# A nanobody against a Eubacteriales DUF2829 protein

The starting design is a nanobody that meets its target, a DUF2829 domain-containing protein from Eubacteriales, with both its CDR loops and its framework.

Target: MQQVLIIPVLLEERRMRPYSTYLSYKNIEQRMIHMTFEQILPELKAGKKVIRNGWSGAELYVKLVGEGQHDGEKLNPYFLINVSGEGYTVFSPTVCDILADDWKIIE

Starting design: QVKLEESGGGLVQAGRSLRLSCAASEHLSDNYNVGWFRQAPGKERESVAVIGAGGSYTSYADSVKGRFTISRDNAKKTLYLQMNSLKPEDTAVYYCAAKKAGSPSGISWGQGTQVTVSS

The predicted pose of the binder on its target:
């Protein structure tokens, strides 16, 4: 591993790093966190929140809501998307969403 | 831990082409984000090209769009960077990188290969 810029600065956290070096390492890692829908689906089932890198920024995240009830009737699981300024709505992934590989976990 | 080894760097005249290769110690399945990064002297390491874990998402730096092409051959455990129309500003150490999708593990880096473009 080529580590001249990485080893001591990154391991010492914020005390040792110049601000610009810290931002560079965060930007590098952000380029390498993308996943397929198949890969994020178990994380959704575990309660994690996900988003596509290609969305415009109004979409905040998608989550899975587990089985529940409404007026004593069973509700099967469904996805919600949280959209800035609009709140939650049901998310129905398109084929393009299911086949995408720019998903990422945001907790 | 995947190990990565770059090759194909060297001295080349501006306007010419090079192809970089990155050999991995194990299969880079559809579970890895893979990419090429570069670092010029006195500059921060920057992204050049990335392929997403599913193999269809690609991202290129604006400075290389239309000139560089990233690809991978999962059967050969190899990542490639085809670099056409090289310019002196492409001079840098080029690093191969891999990160398993969804893993908290850090990025695995190669040792780097020098590319020097002369006019």
């Amino acid at each position: 591993m080529q580590q001249v810029l990485i080893i001591p600065v990154l391991l010492e956290e914020r005390r040792m790093r110049p601000y610009s070096t810290y931002l560079s390492y965060k930007n590098i890692e952000q380029r390498m966190i993308h996943m397929t829908f198949e890969q994020i689906l178990p994380e959704l089932k575990a309660g994690k929140k996900v988003i596509r890198n290609g969305w415009s920024g109004a979409e905040l995240y998608v989550k899975l809501v587990g089985e529940g009830q409404h007026d004593g009737e069973k509700l099967n699981p469904y996805f919600l998307i949280n959209v800035s300024g609009e709140g939650y709505t049901v998310f129905s992934p398109t084929v393009c969403d299911i086949l995408a590989d720019d998903w990422k976990i945001i907790e | 831990q995947v190990k990565l080894e770059e090759s194909g760097g060297g001295l080349v005249q501006a306007g010419r082409s090079l192809r970089l290769s990155c050999a991995a110690s194990e299969h880079l399945s559809d579970n890895y984000n893979v990419g090429w990064f570069r670092q010029a002297p006195g500059k921060e390491r920057e992204s050049v090209a990335v392929i997403g874990a599913g193999g269809s998402y690609t991202s290129y730096a604006d400075s290389v769009k239309g000139r560089f092409t990233i690809s991978r051959d999962n059967a050969k455990k190899t990542l490639y960077l085809q670099m056409n129309s090289l310019k002196p500003e492409d001079t840098a150490v080029y690093y191969c990188a891999a990160k398993k999708a969804g893993s908290p593990s850090g990025i695995s880096w190669g040792q780097g290969t020098q590319v020097t473009v002369s006019s």

Numbering runs sequentially along each chain, without an antibody scheme. The binder's Phe37, Arg45, Val50, Lys99, Ile107 and Trp109 cover a helical target patch around Ile28 and Met32. In CDR1, Asn33 hydrogen-bonds to the target backbone at Met32 and His34, while CDR2 residues 54 to 57 offer backbone hydrogen bonds to target Asp101. Every structure and effect here is computed, not measured.

Each mutant is built on and compared with the reference, the best design so far. Mutated residues always belong to the binder.

## The loops facing target Met32 and Asp101

The G35N and S56G substitutions reduce predicted affinity, and no reliable pose emerges. Binder Gly35 only grazes target Met32, so asparagine may crowd that spot, while glycine at 56 gives up the hydroxyl that bonds to target Asp101.

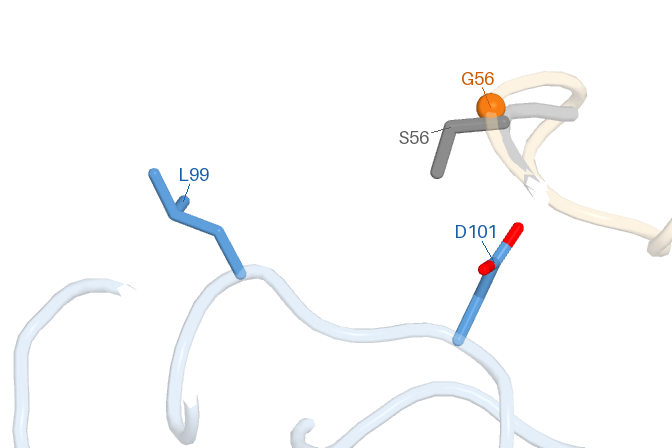
S56G on the reference pose near target Leu99 and Asp101, with the old side chain gray, the new orange and target residues blue. Only one of the repeated predictions is pictured each time, with dashes for its possible hydrogen bonds; the text goes by what most predictions agree on, which may be fewer bonds.

The model says V34T with G54R strengthens the interface. Position 34 skims target Met32 either way. Arg54 keeps glycine's backbone bond to target Asp101, and adds packing against the target's Thr36 and Asp101, a salt bridge to its Glu38 and a bond to its Leu99 backbone. A long cation plausibly suits this acidic patch, though neither mutation is tested alone. Both enter the reference.

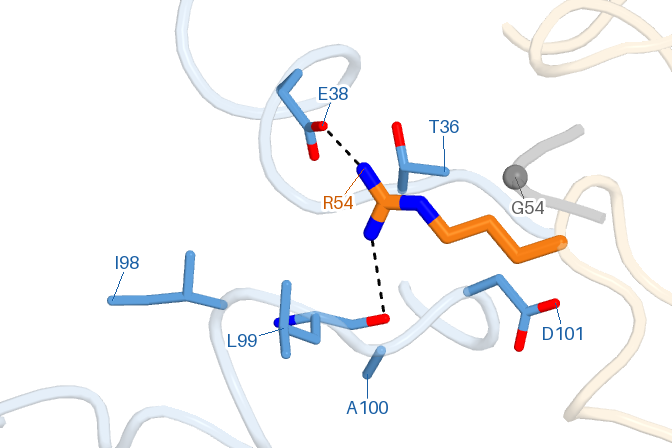
G54R among target Thr36, Glu38, Leu99 and Asp101.

The R54S and A101P mutant is predicted to bind worse. In CDR3, Pro101 adds target Ile33 to alanine's contact with target Met35. Ser54, however, merely brushes target Thr36: the salt bridge goes, as do the backbone bonds from binder positions 54 to 56 to target Asp101.

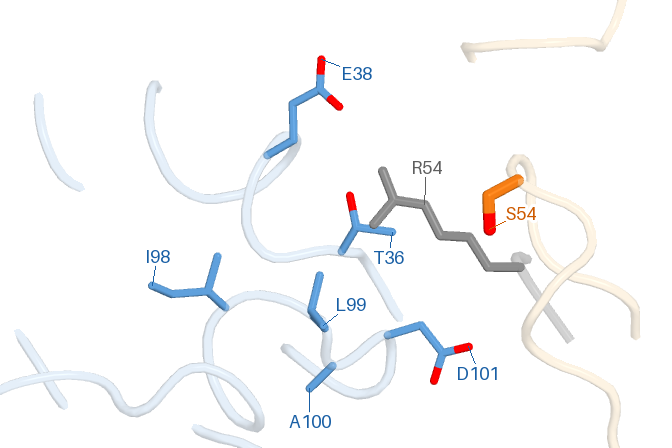
R54S beside target Thr36, Glu38 and Asp101.

Y57L with I107L, placed in the reference, seems unfavorable to modelled binding, and the pose is uncertain. Tyr57 lies against target His34, Asp101 and Asp102 and bonds to target Asn53; leucine lacks both its ring and its hydroxyl. Leu107 may also fit target Ile28 and Glu29 less well than isoleucine.

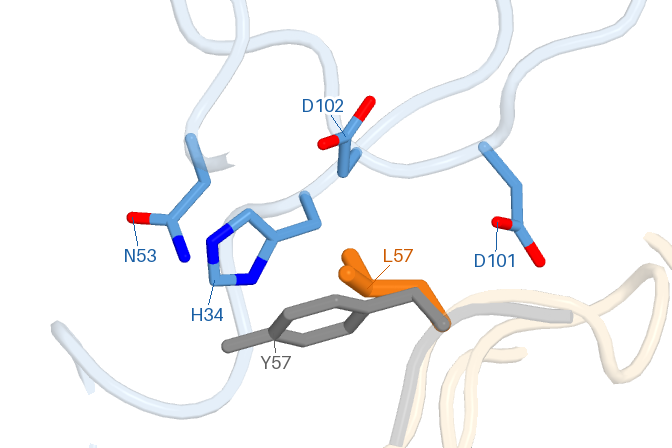
Y57L on the reference pose near target His34, Asn53 and Asp102.

Relative to the reference, R54S with S56K is expected to bind far worse, with no dependable placement. The mutations remove the side chains that bond to target Glu38 and Asp101. A positive charge at 56 apparently cannot stand in for Arg54.

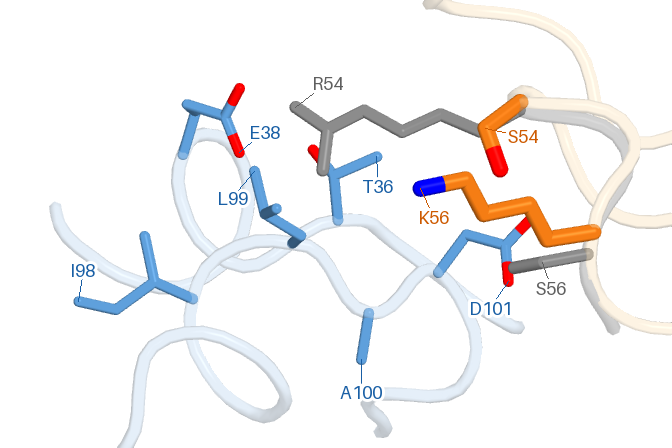
R54S and S56K on the reference pose near target Glu38 and Asp101.

R54K with G102E on the target: a predicted wash. Lys54 keeps the salt bridge to target Glu38 but loses the bond to the target's Leu99 backbone. Glu102 bonds to target Gln39, where glycine only grazed target Met35. Gain and loss may cancel, and neither mutation is kept.

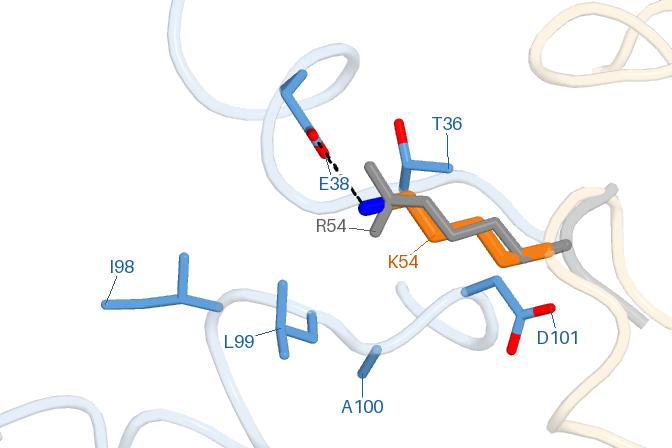
R54K beside target Glu38, Leu99 and Asp101.

The G52F and S56T substitutions lower computed affinity and leave the pose unresolved. Gly52 lies just within reach of target Asp101, and Ser56 bonds to it. A bulky ring and a branched side chain could distort this turn.

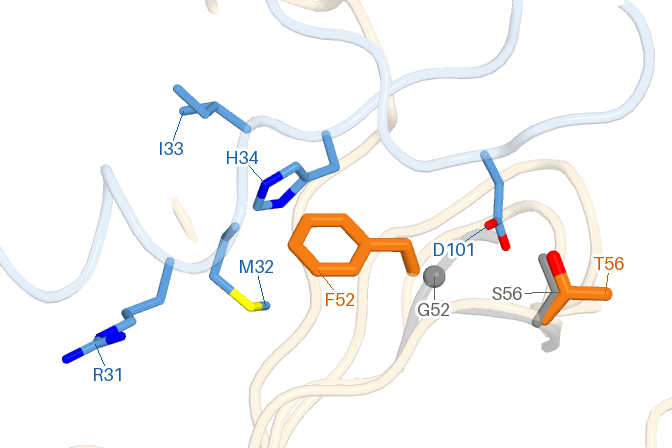
G52F and S56T on the reference pose near target Met32, His34 and Asp101.

According to the model, A53Q with S56Q strengthens the interface. Ala53 hardly reaches target Asp101, whereas Gln53 makes a backbone bond to it and also bonds to the target's Gln39 and His34 backbone. Gln56 keeps only serine's backbone bond to target Asp101. A long amide at 53 seems suited to these polar partners, though its share is not isolated. Both mutations are carried forward.

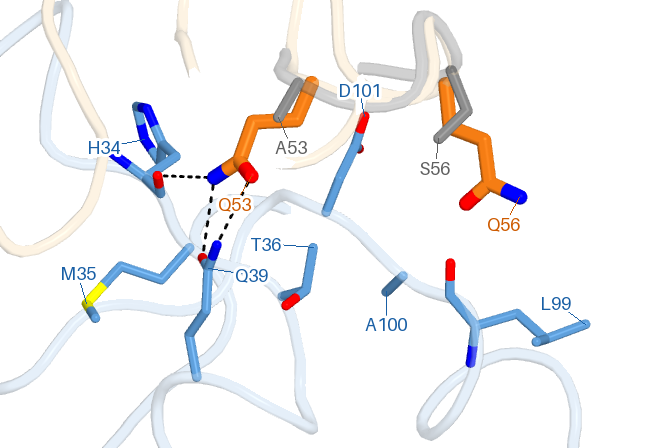
A53Q and S56Q among target His34, Gln39 and Asp101.

For the R54K and Y57F mutant, the prediction is weaker binding. The binder shifts, leaving Lys54 without a stable partner. Phe57 rests against target Arg31 and Asp101, abandoning tyrosine's contacts with target His34, Asn53 and Asp102. Arginine's guanidinium and tyrosine's hydroxyl may together hold the loop in register.

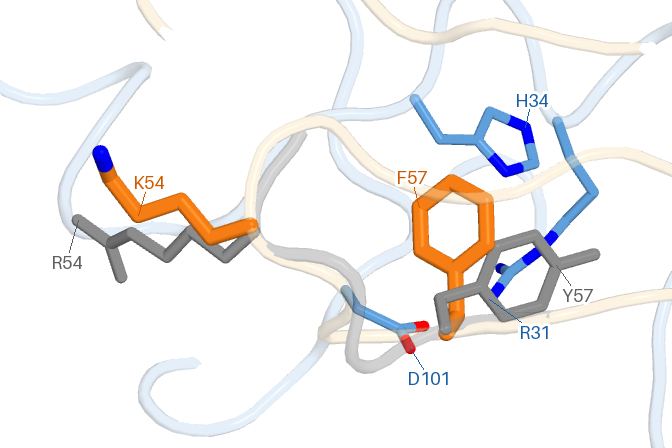
Y57F and R54K near target Arg31, His34 and Asp101, with the old binder overlaid on the new pose.

Q53A with K99A appears strongly unfavorable to predicted binding, and no convincing complex forms. The alanines remove Gln53's side-chain hydrogen bonds and the long lysine stem that lies on target Met32. Either loss could matter.

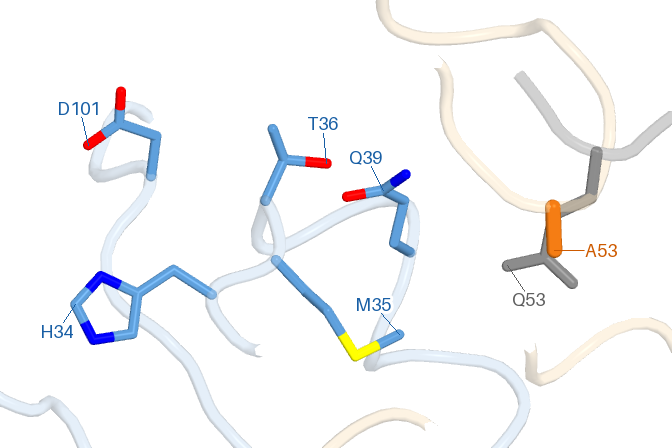
Q53A near target His34, Gln39 and Asp101.

Compared with the reference, R54D with Y57R is predicted to bind far worse. In a shifted pose, Arg57 trades tyrosine's contacts for a salt bridge with target Asp101, while Asp54 holds none of arginine's partners. Repulsion from target Glu38 and Asp101 may contribute.

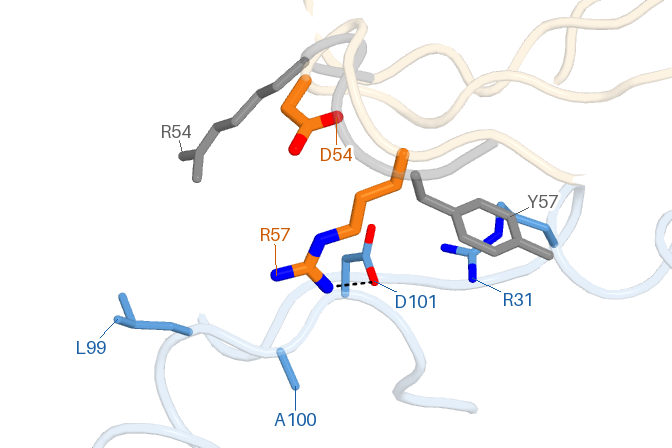
Y57R and R54D near target Arg31 and Asp101, with the old binder overlaid on the new pose.

R54S with Q56S on the target: a predicted impairment. Both serines bond to target Asp101 through side chain and backbone, but arginine's reach to target Thr36, Glu38 and Leu99 is lost. Extra bonding to the aspartate apparently does not compensate.

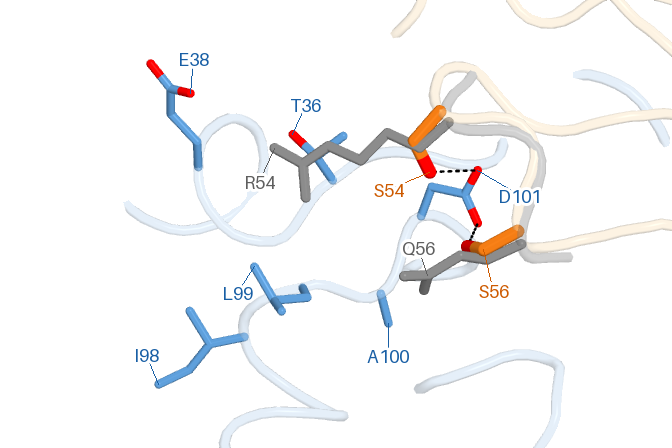
R54S and Q56S among target Glu38, Leu99 and Asp101.

## Around target Met32 and His34

The N33Y and A97I substitutions sharply reduce predicted affinity, with no trustworthy pose. Asn33 bonds to the target backbone at Met32 and His34, and Ala97 sits against that methionine. Larger side chains may not fit so close an approach.

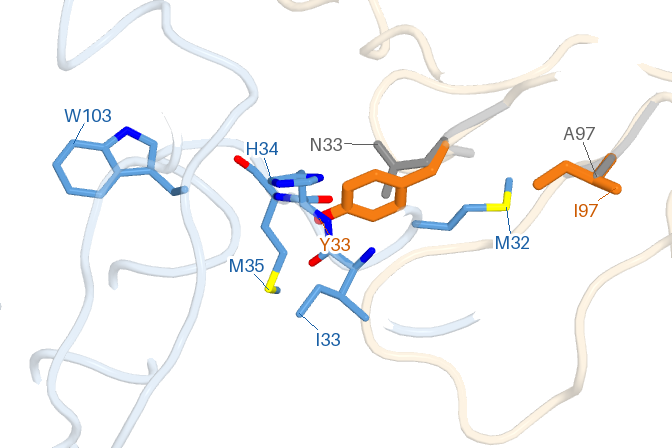
N33Y and A97I on the reference pose near target Met32 and His34.

The model says G52H with Q56E greatly weakens the interface, and it cannot place the binder reliably. Histidine adds bulk where glycine skirts target Asp101. Glutamate puts a probably repulsive charge on a residue whose backbone bonds to that same aspartate.

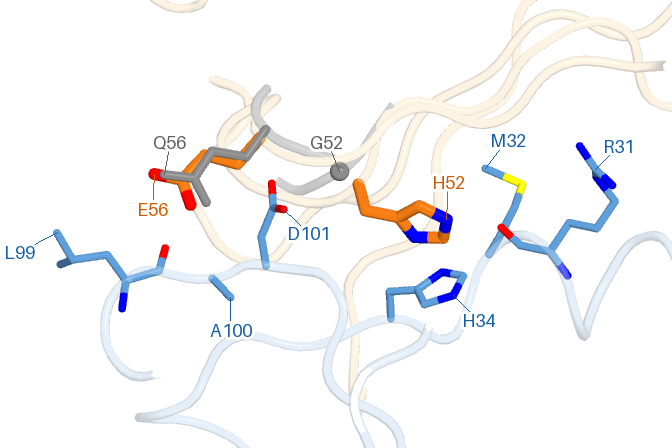
Q56E and G52H on the reference pose near target His34 and Asp101.

The T34V and G52H mutant is computed to bind much worse, again without a settled pose. Valine at 34 grazes target Met32 in the starting design just as threonine does here, so crowding by His52 is the likelier cause.

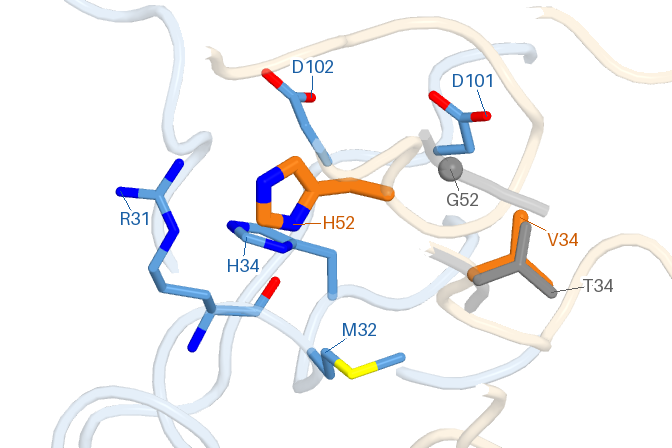
G52H and T34V on the reference pose near target Met32 and Asp101.

In the reference, N33L with Y57H looks highly unfavorable to modelled binding, and the placement is unclear. Leucine's side chain cannot copy Asn33's bonds to the target backbone, and histidine offers a smaller ring than tyrosine to target His34, Asn53 and Asp102.

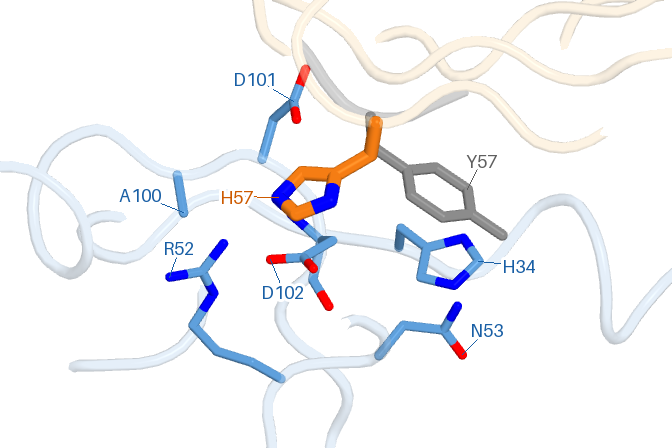
Y57H on the reference pose near target His34, Asn53 and Asp102.

## Target Arg31 and the neighboring loop contacts

Relative to the reference, T58I with S59Y is predicted to bind better. Tyr59 keeps serine's hydrogen bond to target Arg31 and adds packing, as suits an aromatic ring beside arginine. Binder Gln56 also gains a bond to the target's Leu99 backbone. Position 58 has no lasting contact either way, so its contribution is unexplained. Both mutations join the reference.

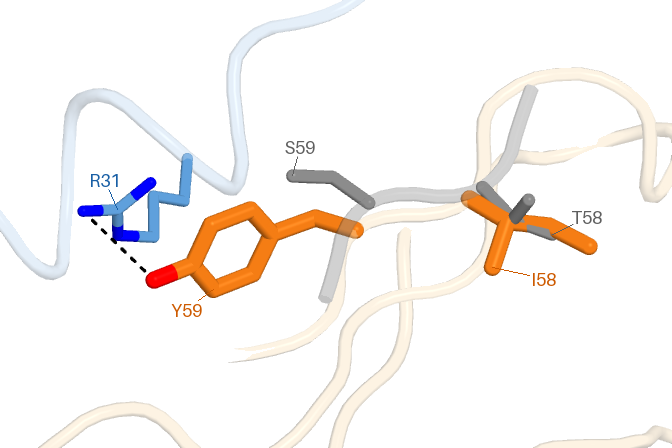
S59Y and T58I with target Arg31.

R54K with A98L on the target: a computed impairment. Lys54 retains all of arginine's partners, and position 98 still only brushes target Met32. The contacts do not explain this result.

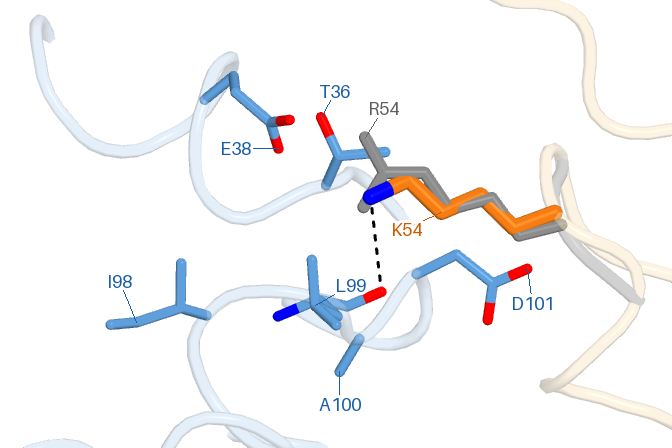
R54K among target Thr36, Glu38, Leu99 and Asp101.

The Y59F and A97D substitutions greatly reduce expected affinity and leave the pose in doubt. Phenylalanine lacks the hydroxyl for bonding to target Arg31, and aspartate puts a charge where alanine borders the target's hydrophobic Met32. Either could be costly.

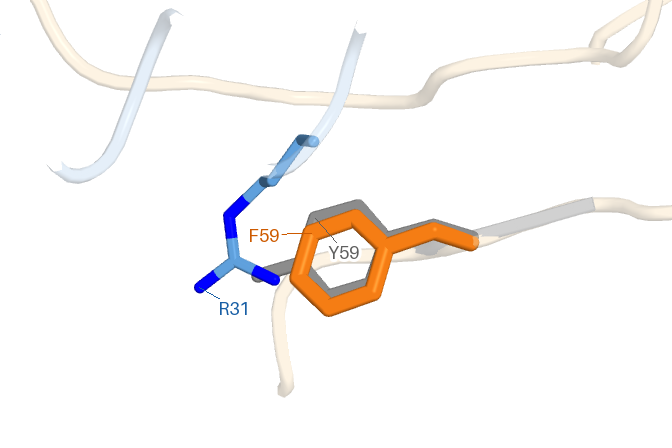
Y59F on the reference pose beside target Arg31.

## The whole interface

The best design carries V34T, A53Q, G54R, S56Q, T58I and S59Y. It is predicted to bind far better than the start, with moderate confidence in its interface.

Final design: QVKLEESGGGLVQAGRSLRLSCAASEHLSDNYNTGWFRQAPGKERESVAVIGQRGQYIYYADSVKGRFTISRDNAKKTLYLQMNSLKPEDTAVYYCAAKKAGSPSGISWGQGTQVTVSS

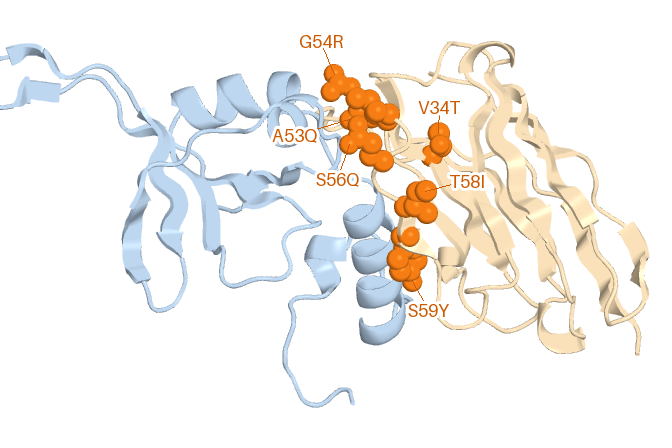
The final complex, target pale blue and binder pale orange, with side chains that differ from the start as orange spheres.

Because the mutations come in pairs, preferences at single positions are inferences. The predictions favor a CDR2 whose backbone from 53 to 57 holds target Asp101 while its side chains reach outward. That means glutamine at 53 for target His34 and Gln39, arginine at 54 for target Glu38 and Leu99, and neutral, polar glutamine at 56. They also favor tyrosine at 57 against target His34 and Asp102, and at 59 against target Arg31. Binder Asn33 stays on the target backbone, while Phe37, Val50, Lys99 and Trp109 supply nonpolar cover for target Ile28 and Met32.

On the binder, the predictions argue against short or acidic residues at 54, where even lysine is an unreliable substitute. They also disfavor replacing either tyrosine, adding bulk at 33, 35, 52 or 97, and placing a charge at 56 or 97.